Biochemist: A proline on one of the target's loops sits in the middle of this site, with a nanobody's tryptophan and tyrosine against it. The target is an Rrf2 family transcriptional regulator from Candidatus Magasanikbacteria.

Target sequence: MFLINKQVDYAVQFLLVLASLPKKESLSLRIFSQNRNISFLFLQKIARALKAAGFIDASKGVRGGYFLKVDSQEITLKTVVEALEGKYNALACMKDSYDCPVTQLCLSKNVLSQVQMDILHTMEKYTLSKMATYK

Starting nanobody: QVQLVESGGGLVQAGGSLRLSCAASGFPVRIKSLWWYRQAPGKEREWVAAILGFNGETWYADSVKGRFTISRDNAKNTVYLQMNSLKPEDTAVYYCNVSYSSPSGGREDYWGQGTQVTVSA

Predicted structure:
Amino acid sequence: MFLINKQVDYAVQFLLVLASLPKKESLSLRIFSQNRNISFLFLQKIARALKAAGFIDASKGVRGGYFLKVDSQEITLKTVVEALEGKYNALACMKDSYDCPVTQLCLSKNVLSQVQMDILHTMEKYTLSKMATYK
Amino acid sequence: QVQLVESGGGLVQAGGSLRLSCAASGFPVRIKSLWWYRQAPGKEREWVAAILGFNGETWYADSVKGRFTISRDNAKNTVYLQMNSLKPEDTAVYYCNVSYSSPSGGREDYWGQGTQVTVSA
């Protein structure tokens, strides 16, 4: 079972700041890096993944920066994790192919798959807008 | 109805101090991020300072770091910008802003009317 890591934490923080910007304003990665003491290179990796997922886009012009491309109610903790870690396949052997040759392993796979699905379902309930009101 | 009203601007000599206020109504200031922007004549609006609602962290533009301090008074529902060691290049109209997603969807974007700060050499 995969826990929320530093990359996801920083991505959520970055998205929360973008969601609070005035309309038509953007935030540079350098400003975010300096204020959070986070590696600029690490933030570039996060920003590329979030842009590829369609959550943010780069601003044109000399000031540059990023802005939130979608409503903050359309982003969830689940979709952020998926953008950074890839779409979740519970286990490789959950394919509709030959059954697992070890019954005990299949039982563990079923339980772990259910726990992971419950965690992902829970994470889907936390929109970016909901997370913005937590203290 | 959300409203923001700036006050506290004026004319001050270089090296002086001013405290701007952004009085809010229609929401508690403790739960929303509030941004201070300024706009000098003929220039683009630029951000100056912010207090983030989700963690209370304060952010400053490099040009004002160490001279300006943002704070909030939850009892008065007001955010302050204390401006010390003012320079002529700080001359601008100062605006406060709150933006957030509404529960019904869409984005709420509220600005005050602005308050003029003029710093004489």
């Amino acid at each position: 079972m995969f826990l929320i890591n530093k990359q996801v934490d920083y991505a959520v923080q970055f998205l929360l700041v973008l969601a609070s910007l005035p309309k038509k304003e953007s935030l540079s990665l350098r400003i975010f890096s300096q204020n959070r003491n986070i590696s600029f290179l690490f933030l570039q990796k996060i920003a590329r993944a979030l842009k590829a997922a369609g959550f943010i886009d780069a601003s044109k012009g000399v000031r540059g920066g990023y802005f939130l491309k979608v409503d903050s109610q359309e982003i969830t903790l689940k979709t952020v994790v998926e953008a950074l870690e890839g779409k979740y396949n519970a286990l490789a052997c959950m394919k509709d192919s030959y059954d697992c040759p070890v019954t005990q392993l299949c039982l563990s796979k079923n339980v772990l798959s259910q726990v992971q699905m419950d965690i992902l379902h829970t994470m889907e309930k936390y929109t970016l807008s909901k997370m913005a009101t937590y203290k | 109805q959300v409203q923001l009203v700036e006050s506290g601007g004026g004319l001050v000599q270089a090296g002086g101090s001013l405290r701007l206020s952004c009085a809010a109504s229609g929401f508690p200031v403790r739960i929303k991020s509030l941004w201070w922007y300024r706009q000098a004549p003929g220039k683009e609006r630029e951000w100056v300072a912010a207090i983030l609602g989700f963690n209370g962290e304060t952010w400053y533009a490099d040009s004002v770091k160490g001279r300006f301090t943002i704070s909030r008074d939850n009892a008065k529902n007001t955010v302050y910008l204390q401006m010390n060691s003012l320079k002529p290049e700080d001359t601008a109209v100062y605006y406060c802003n709150v933006s957030y997603s509404s529960p019904s969807g869409g984005r709420e974007d509220y600005w005050g009317q602005g308050t003029q700060v003029t710093v004489s050499a």

How should I picture the complex?

Structural biologist: As a prediction: the structures and the changes in binding are all computed, not measured. Numbering runs sequentially along each chain, with no antibody scheme. The proline is target P22, flanked by binder Y37, N97 and W111. Binder W35 and W59 lie against the target helix bearing V17, and CDR3 reaches target K23, D71 and Q73. Each round mutates the working design, the best nanobody so far.

Biochemist: Round 1 makes L52D in CDR2 and S99E in CDR3. L52 grazes target V17, and S99 skims the target from A19 to K23. What happens?

Structural biologist: Predicted binding is greatly reduced, and the nanobody cannot be placed reliably. Both mutations may push a carboxylate toward hydrophobic groups or backbone carbonyls, which compensate poorly for lost water.

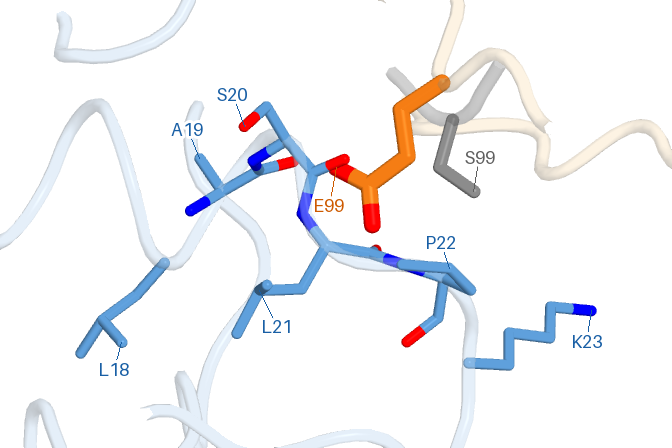
S99E overlaid on the earlier pose near target L18 to K23, with the old side chain gray, the new one orange and target residues blue. The close-ups each come from a single predicted structure, whose polar contacts are dashed; the description keeps to bonds found in a majority of the models.

Biochemist: What about S104R with R107P, both in CDR3? S104 has no lasting contact, while R107 hydrogen-bonds to the target's L21 backbone and rests against K23.

Structural biologist: The pair is predicted to bind far worse, with no dependable pose. Proline lacks arginine's hydrogen-bond donors and constrains the loop, though the added arginine at 104 could also be responsible.

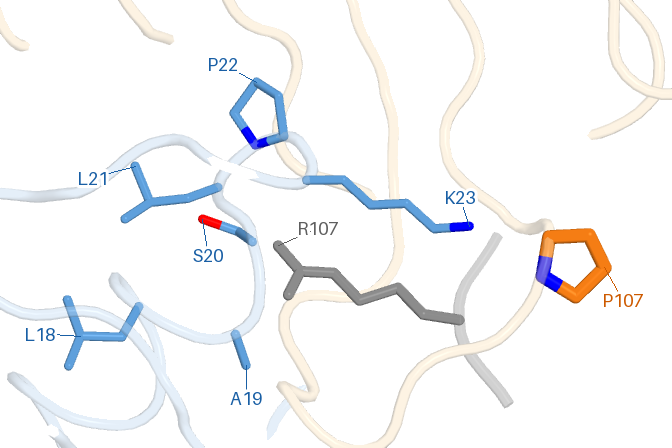
R107P overlaid on the earlier pose beside target L21, P22 and K23.

Biochemist: Round 3 combines G106R and R107T. The G106 backbone hydrogen-bonds to target D71, and R107 meets L21 and K23.

Structural biologist: That is computed to be strongly unfavorable, and the binding geometry is uncertain. Threonine is probably too short to replace R107, and an arginine one position earlier would likely point elsewhere.

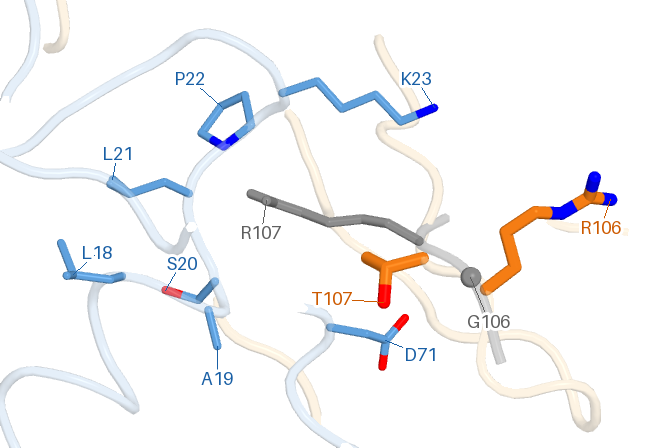
G106R and R107T overlaid on the earlier pose near target L21, K23 and D71.

Biochemist: And E57Y with D109I? E57, in CDR2, forms a salt bridge with target R36; D109, in CDR3, lies against target P22 and K23.

Structural biologist: Predicted binding is sharply reduced, leaving no trustworthy model of the contacts. Tyrosine cannot supply the charge that pairs with R36, and isoleucine puts a hydrophobic group beside a lysine. Either might matter.

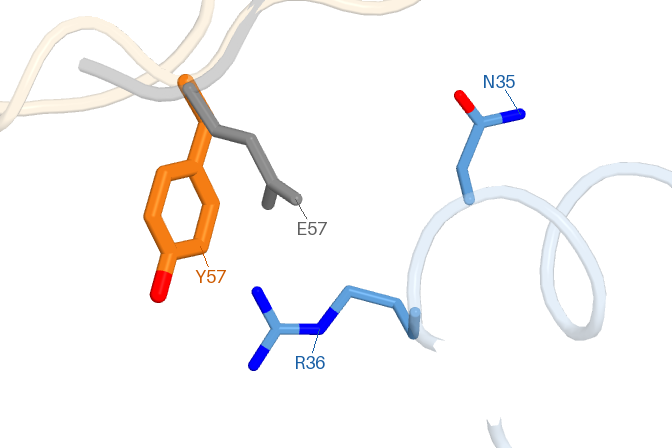
E57Y overlaid on the earlier pose next to target N35 and R36.

Biochemist: Round 5 makes L52Y and G53R in CDR2, where the old residues only brush target V17 and K135, respectively.

Structural biologist: This variant is predicted to bind much worse and finds no convincing placement. Light contact need not mean spare room: both replacements are bulkier, and the arginine would bring positive charge near K135.

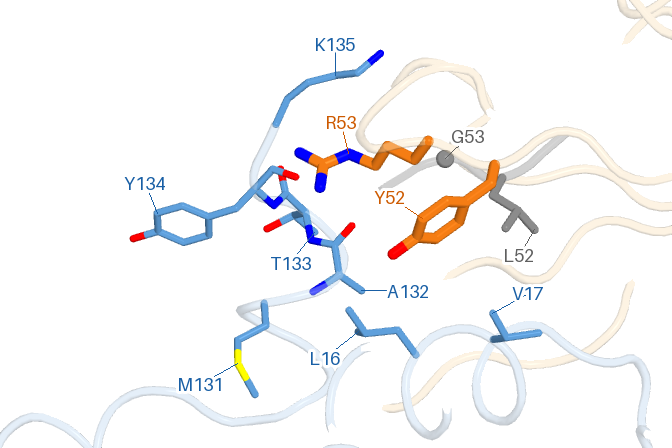
L52Y and G53R overlaid on the earlier pose near target V17 and M131 to K135.

Biochemist: How about G105L and G106D in CDR3? G105 grazes target D71 and Q73, and G106 has its backbone bond to D71.

Structural biologist: Predicted binding is reduced, and the pose is doubtful. Replacing both glycines may restrict the turn, and an aspartate could repel target D71.

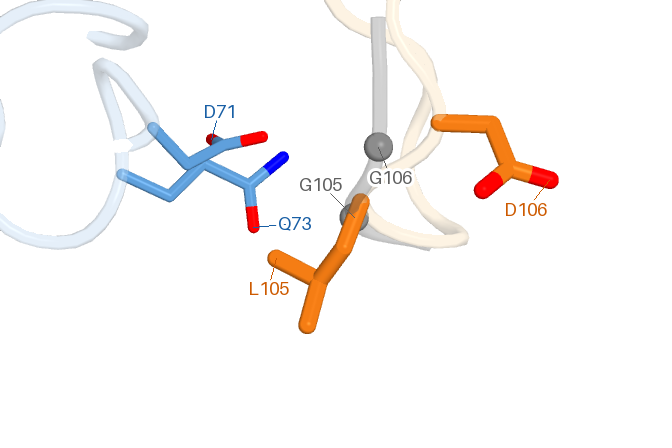
G105L and G106D beside target D71 and Q73.

Biochemist: Round 7 brings F54W in CDR2 and Y100S in CDR3. F54 nestles against target L16, V17 and A132; Y100 just reaches target A19.

Structural biologist: The combination is computed to be unfavorable. W54 keeps L16 and V17 but loses A132, and S100 has no steady partner. Binder R107 gains a backbone bond to target K23, while binder S102 loses its bond to target Q73. The larger ring may fit poorly, or Y100 may have supported the loop.

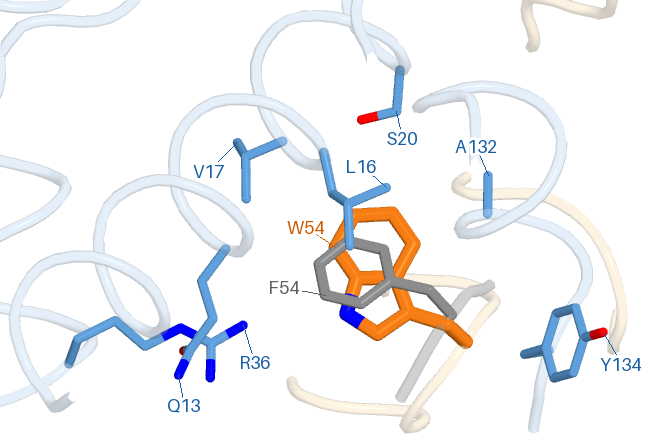
F54W among target L16, V17 and A132.

Biochemist: What do G105T and R107N do? G105 sits lightly by target D71 and Q73, and R107 bonds to the target's L21 backbone.

Structural biologist: Predicted binding is heavily reduced, with no reliable pose to inspect. Asparagine can donate hydrogen bonds but probably lacks the reach, and a branched threonine may strain the turn.

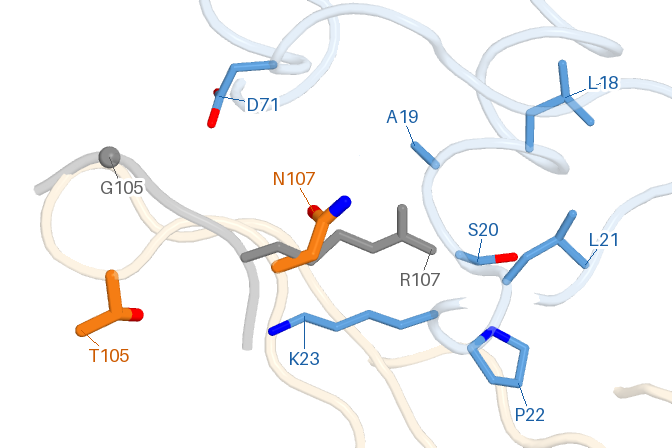
G105T and R107N near target L21, K23 and D71.

Biochemist: Round 9 pairs S101L with R107D in CDR3. S101 hydrogen-bonds to target S72, and R107 contacts L21 and K23.

Structural biologist: The result is predicted to bind far worse, and its placement is unresolved. Leucine has no hydroxyl for S72, and aspartate cannot donate to a backbone carbonyl, so two polar anchors may go at once.

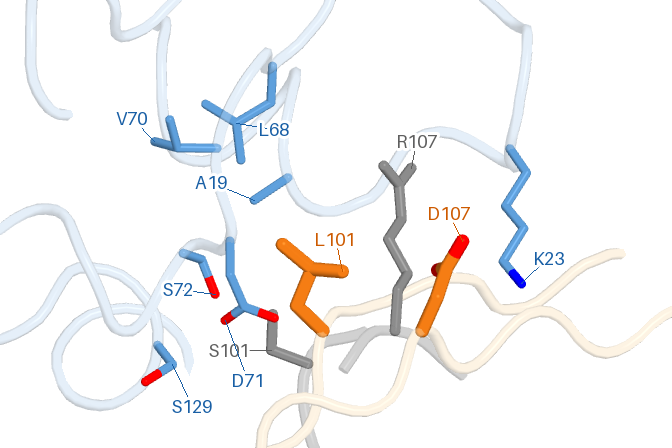
S101L and R107D overlaid on the earlier pose near target A19, K23 and S72.

Biochemist: What of S33T in CDR1 with G106N? S33 brushes target S20, and G106 bonds to target D71.

Structural biologist: Predicted binding is essentially unchanged, so neither is kept. T33 settles against S20, N106 loses the D71 bond, and binder L52 and F54 gain packing with target V17 and Q13, respectively. Gains may offset the loss, or that bond may count for little.

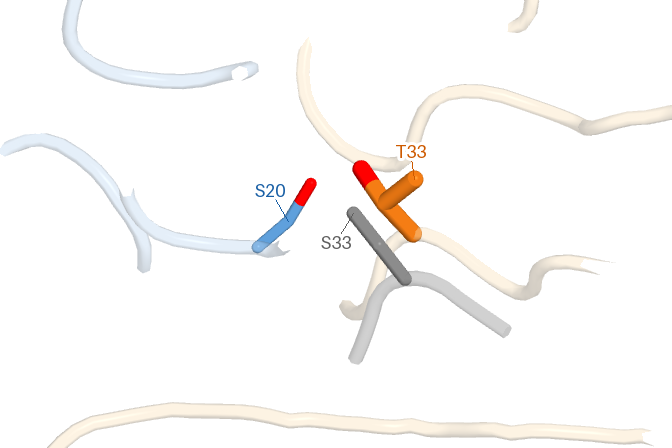
S33T beside target S20.

Biochemist: Round 11 has G53S and S99T. G53 grazes target K135, and S99 skims the target loop around P22.

Structural biologist: Again predicted binding is about the same, and the working design stays. S53 still only grazes K135. T99 lies against S20 and P22 and, like binder S33, now bonds to the S20 backbone. But binder W35 loses target V17 and its bond to the S20 side chain, and binder R45 loses its bond to target R63. It looks like an even trade.

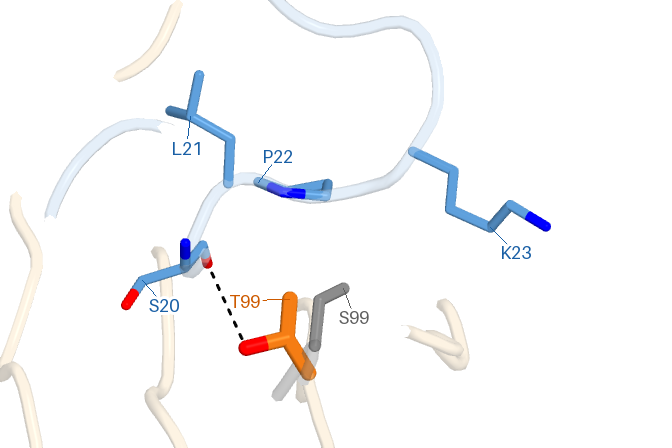
S99T beside target S20, L21, P22 and K23.

Biochemist: And F54L with S99T? F54 sits against target L16, V17 and A132, and S99 has only its light contacts around P22.

Structural biologist: Predicted binding is greatly improved, and this becomes the working design. L54 lies against target K135. T99 fits against S20 and L21 and hydrogen-bonds to the L21 backbone. Binder K32 and R107 gain bonds to target T133 and K23, respectively, while binder S102 and G106 lose theirs to target Q73 and D71.

Biochemist: Does the leucine deserve the credit?

Structural biologist: Neither mutation appears alone. Threonine adds a methyl while keeping a hydroxyl, yet it brings no net gain alongside G53S. Perhaps the smaller residue at 54 lets the nanobody settle where both groups are useful.

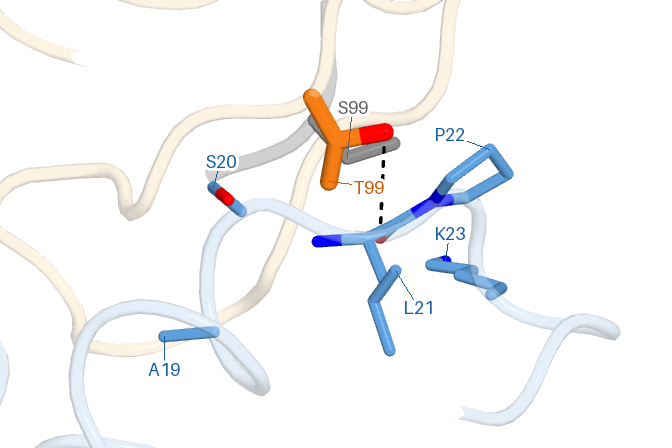
S99T against target A19 to K23.

Biochemist: Round 13 makes W35M and G105R. W35, by CDR1, covers target V17, L21 and P22 and hydrogen-bonds to S20; G105 grazes target D71 and Q73.

Structural biologist: That is computed to be highly unfavorable, with no credible pose. Methionine is hydrophobic but has neither the broad indole face nor its NH donor, a plausible cause, though R105 may also disturb the turn.

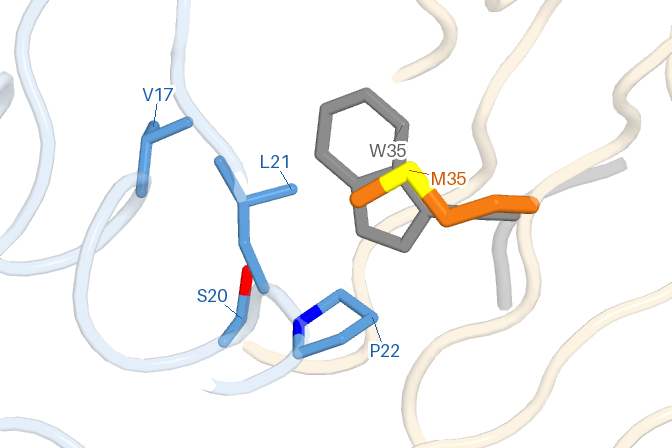
W35M beside target V17, S20, L21 and P22.

Biochemist: What about W59Y with R107N? W59, in CDR2, touches target V17, L27, I31, F32, N35 and R36. R107 now bonds to the target backbone at L18, A19, L21 and K23.

Structural biologist: The variant is predicted to bind much worse, and its contacts are uncertain. Tyrosine may underfill the W59 pocket, and asparagine probably cannot span those backbone groups.

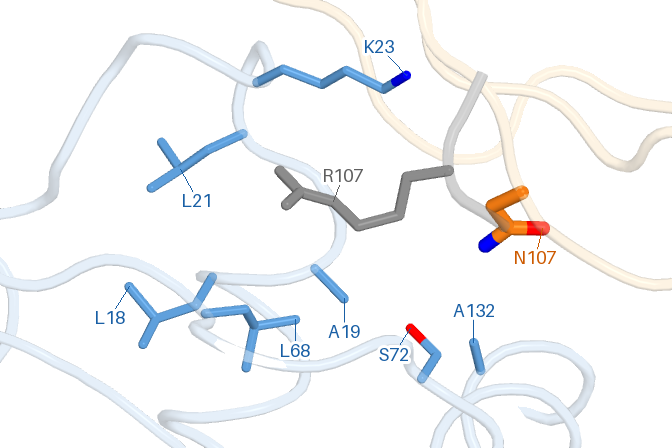
R107N overlaid on the earlier pose near target L18, A19, L21 and K23.

Biochemist: Round 15 combines N55D in CDR2 with D109S. N55 has no steady partner; D109 lies against target P22 and K23 and bonds to the K23 backbone.

Structural biologist: Predicted binding is improved, and both join the working design. D55 still makes no steady contact, and S109 keeps only the packing with K23, so the contacts do not explain the gain. Moving a negative charge from CDR3 to CDR2 might help at longer range.

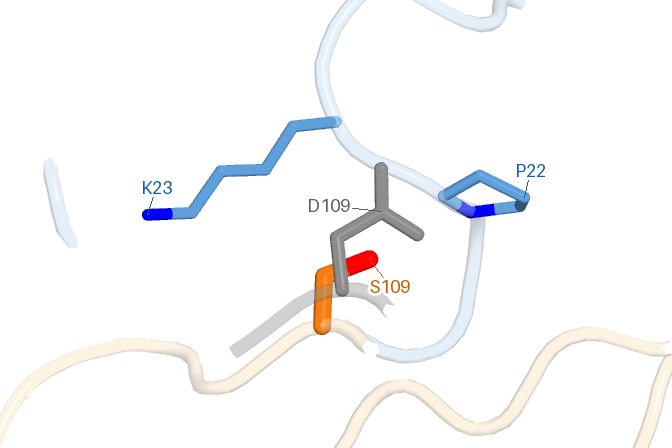
D109S next to target P22 and K23.

Biochemist: How do T99V and S104G fare? T99 rests on target S20 and L21 and bonds to the L21 backbone; S104 brushes target Q73.

Structural biologist: They are predicted to bind worse. V99 touches S20 and P22 without a hydrogen bond, and G104 still brushes Q73. Binder K32 loses its bond to target T133, and W35 loses target V17 and its S20 side-chain bond, despite new bonds from binder S33 and D62 to target S20 and Q34. Valine is shaped like threonine, so the missing hydroxyl is a suspect, though glycine may loosen the loop.

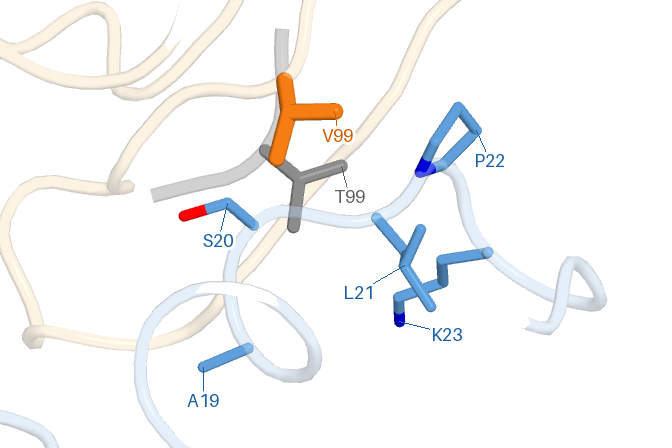
T99V beside target S20, L21 and P22.

Biochemist: Round 17 makes D55W and T99W. D55 has no lasting contact, while T99 sits against target S20 and L21.

Structural biologist: Predicted binding is severely reduced, and no pose is dependable. A space that suits threonine probably cannot hold an indole, although W55 could contribute.

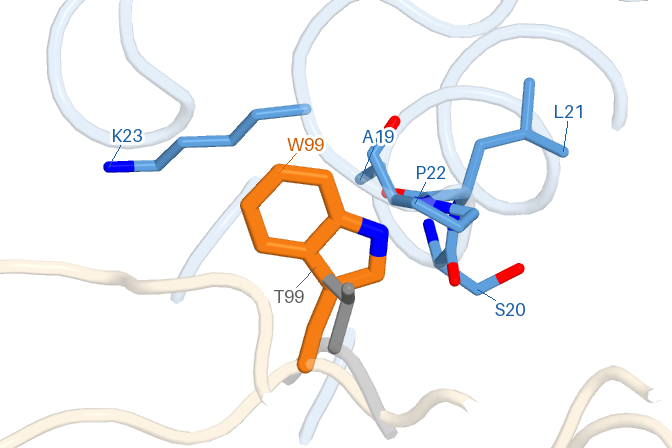
T99W overlaid on the earlier pose against target A19 to K23.

Biochemist: And K32V with S101I? K32, in CDR1, bonds to the target backbone at A132 and T133 and lies along K135. S101 bonds to target S72 and touches S129.

Structural biologist: This is computed to be unfavorable. V32 has no steady contact, I101 touches S72 and S129 without hydrogen bonding, and binder R107 loses its backbone bond to target K23. Hydrophobic packing seems a poor substitute for these polar links.

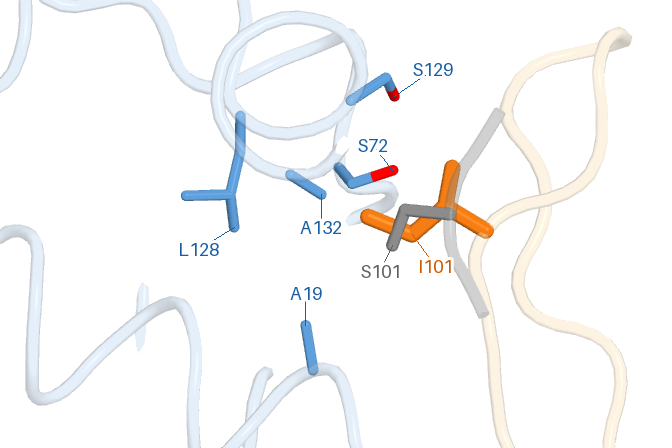
S101I near target S72, S129 and A132.

Biochemist: Which design comes out best overall?

Structural biologist: The one from round 15, carrying F54L, N55D, S99T and D109S. It is predicted to bind far better than the start, though confidence in its interface is only moderate.

Final nanobody: QVQLVESGGGLVQAGGSLRLSCAASGFPVRIKSLWWYRQAPGKEREWVAAILGLDGETWYADSVKGRFTISRDNAKNTVYLQMNSLKPEDTAVYYCNVTYSSPSGGRESYWGQGTQVTVSA

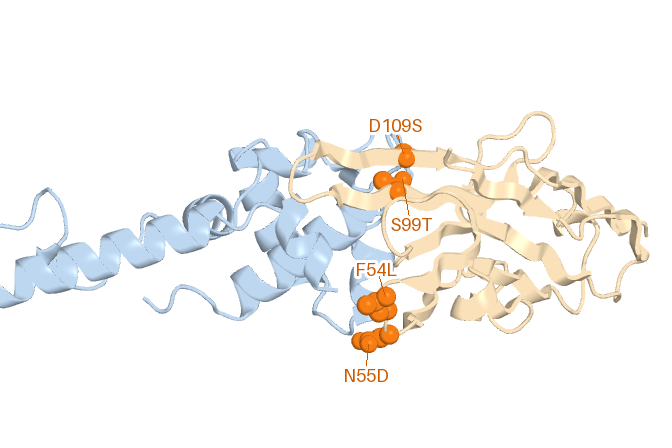
The final complex, with the target pale blue, the binder pale orange and the side chains changed from the start as orange spheres.

Biochemist: So what does this target want from a binder?

Structural biologist: The predictions favor aromatic cover plus well-placed hydrogen bonds. Binder W35 and W59 cover the patch around target V17, L21 and F32, while Y37 and W111 flank target P22. Binder E44, R45 and E57 pair with target R63, E25 and R36, respectively.

Exposed target backbone seems to suit long donors: R107 at A19 and L21, and K32 at A132 and T133. Small hydroxyl-bearing residues are favored at binder 99 and 101, with leucine at 54, aspartate at 55 and serine at 109.

The predictions argue against replacing R107, shrinking either pocket tryptophan, putting bulk or charge at 52 or 99, and enlarging G105. Since every mutation comes with a partner, each of these preferences remains an inference.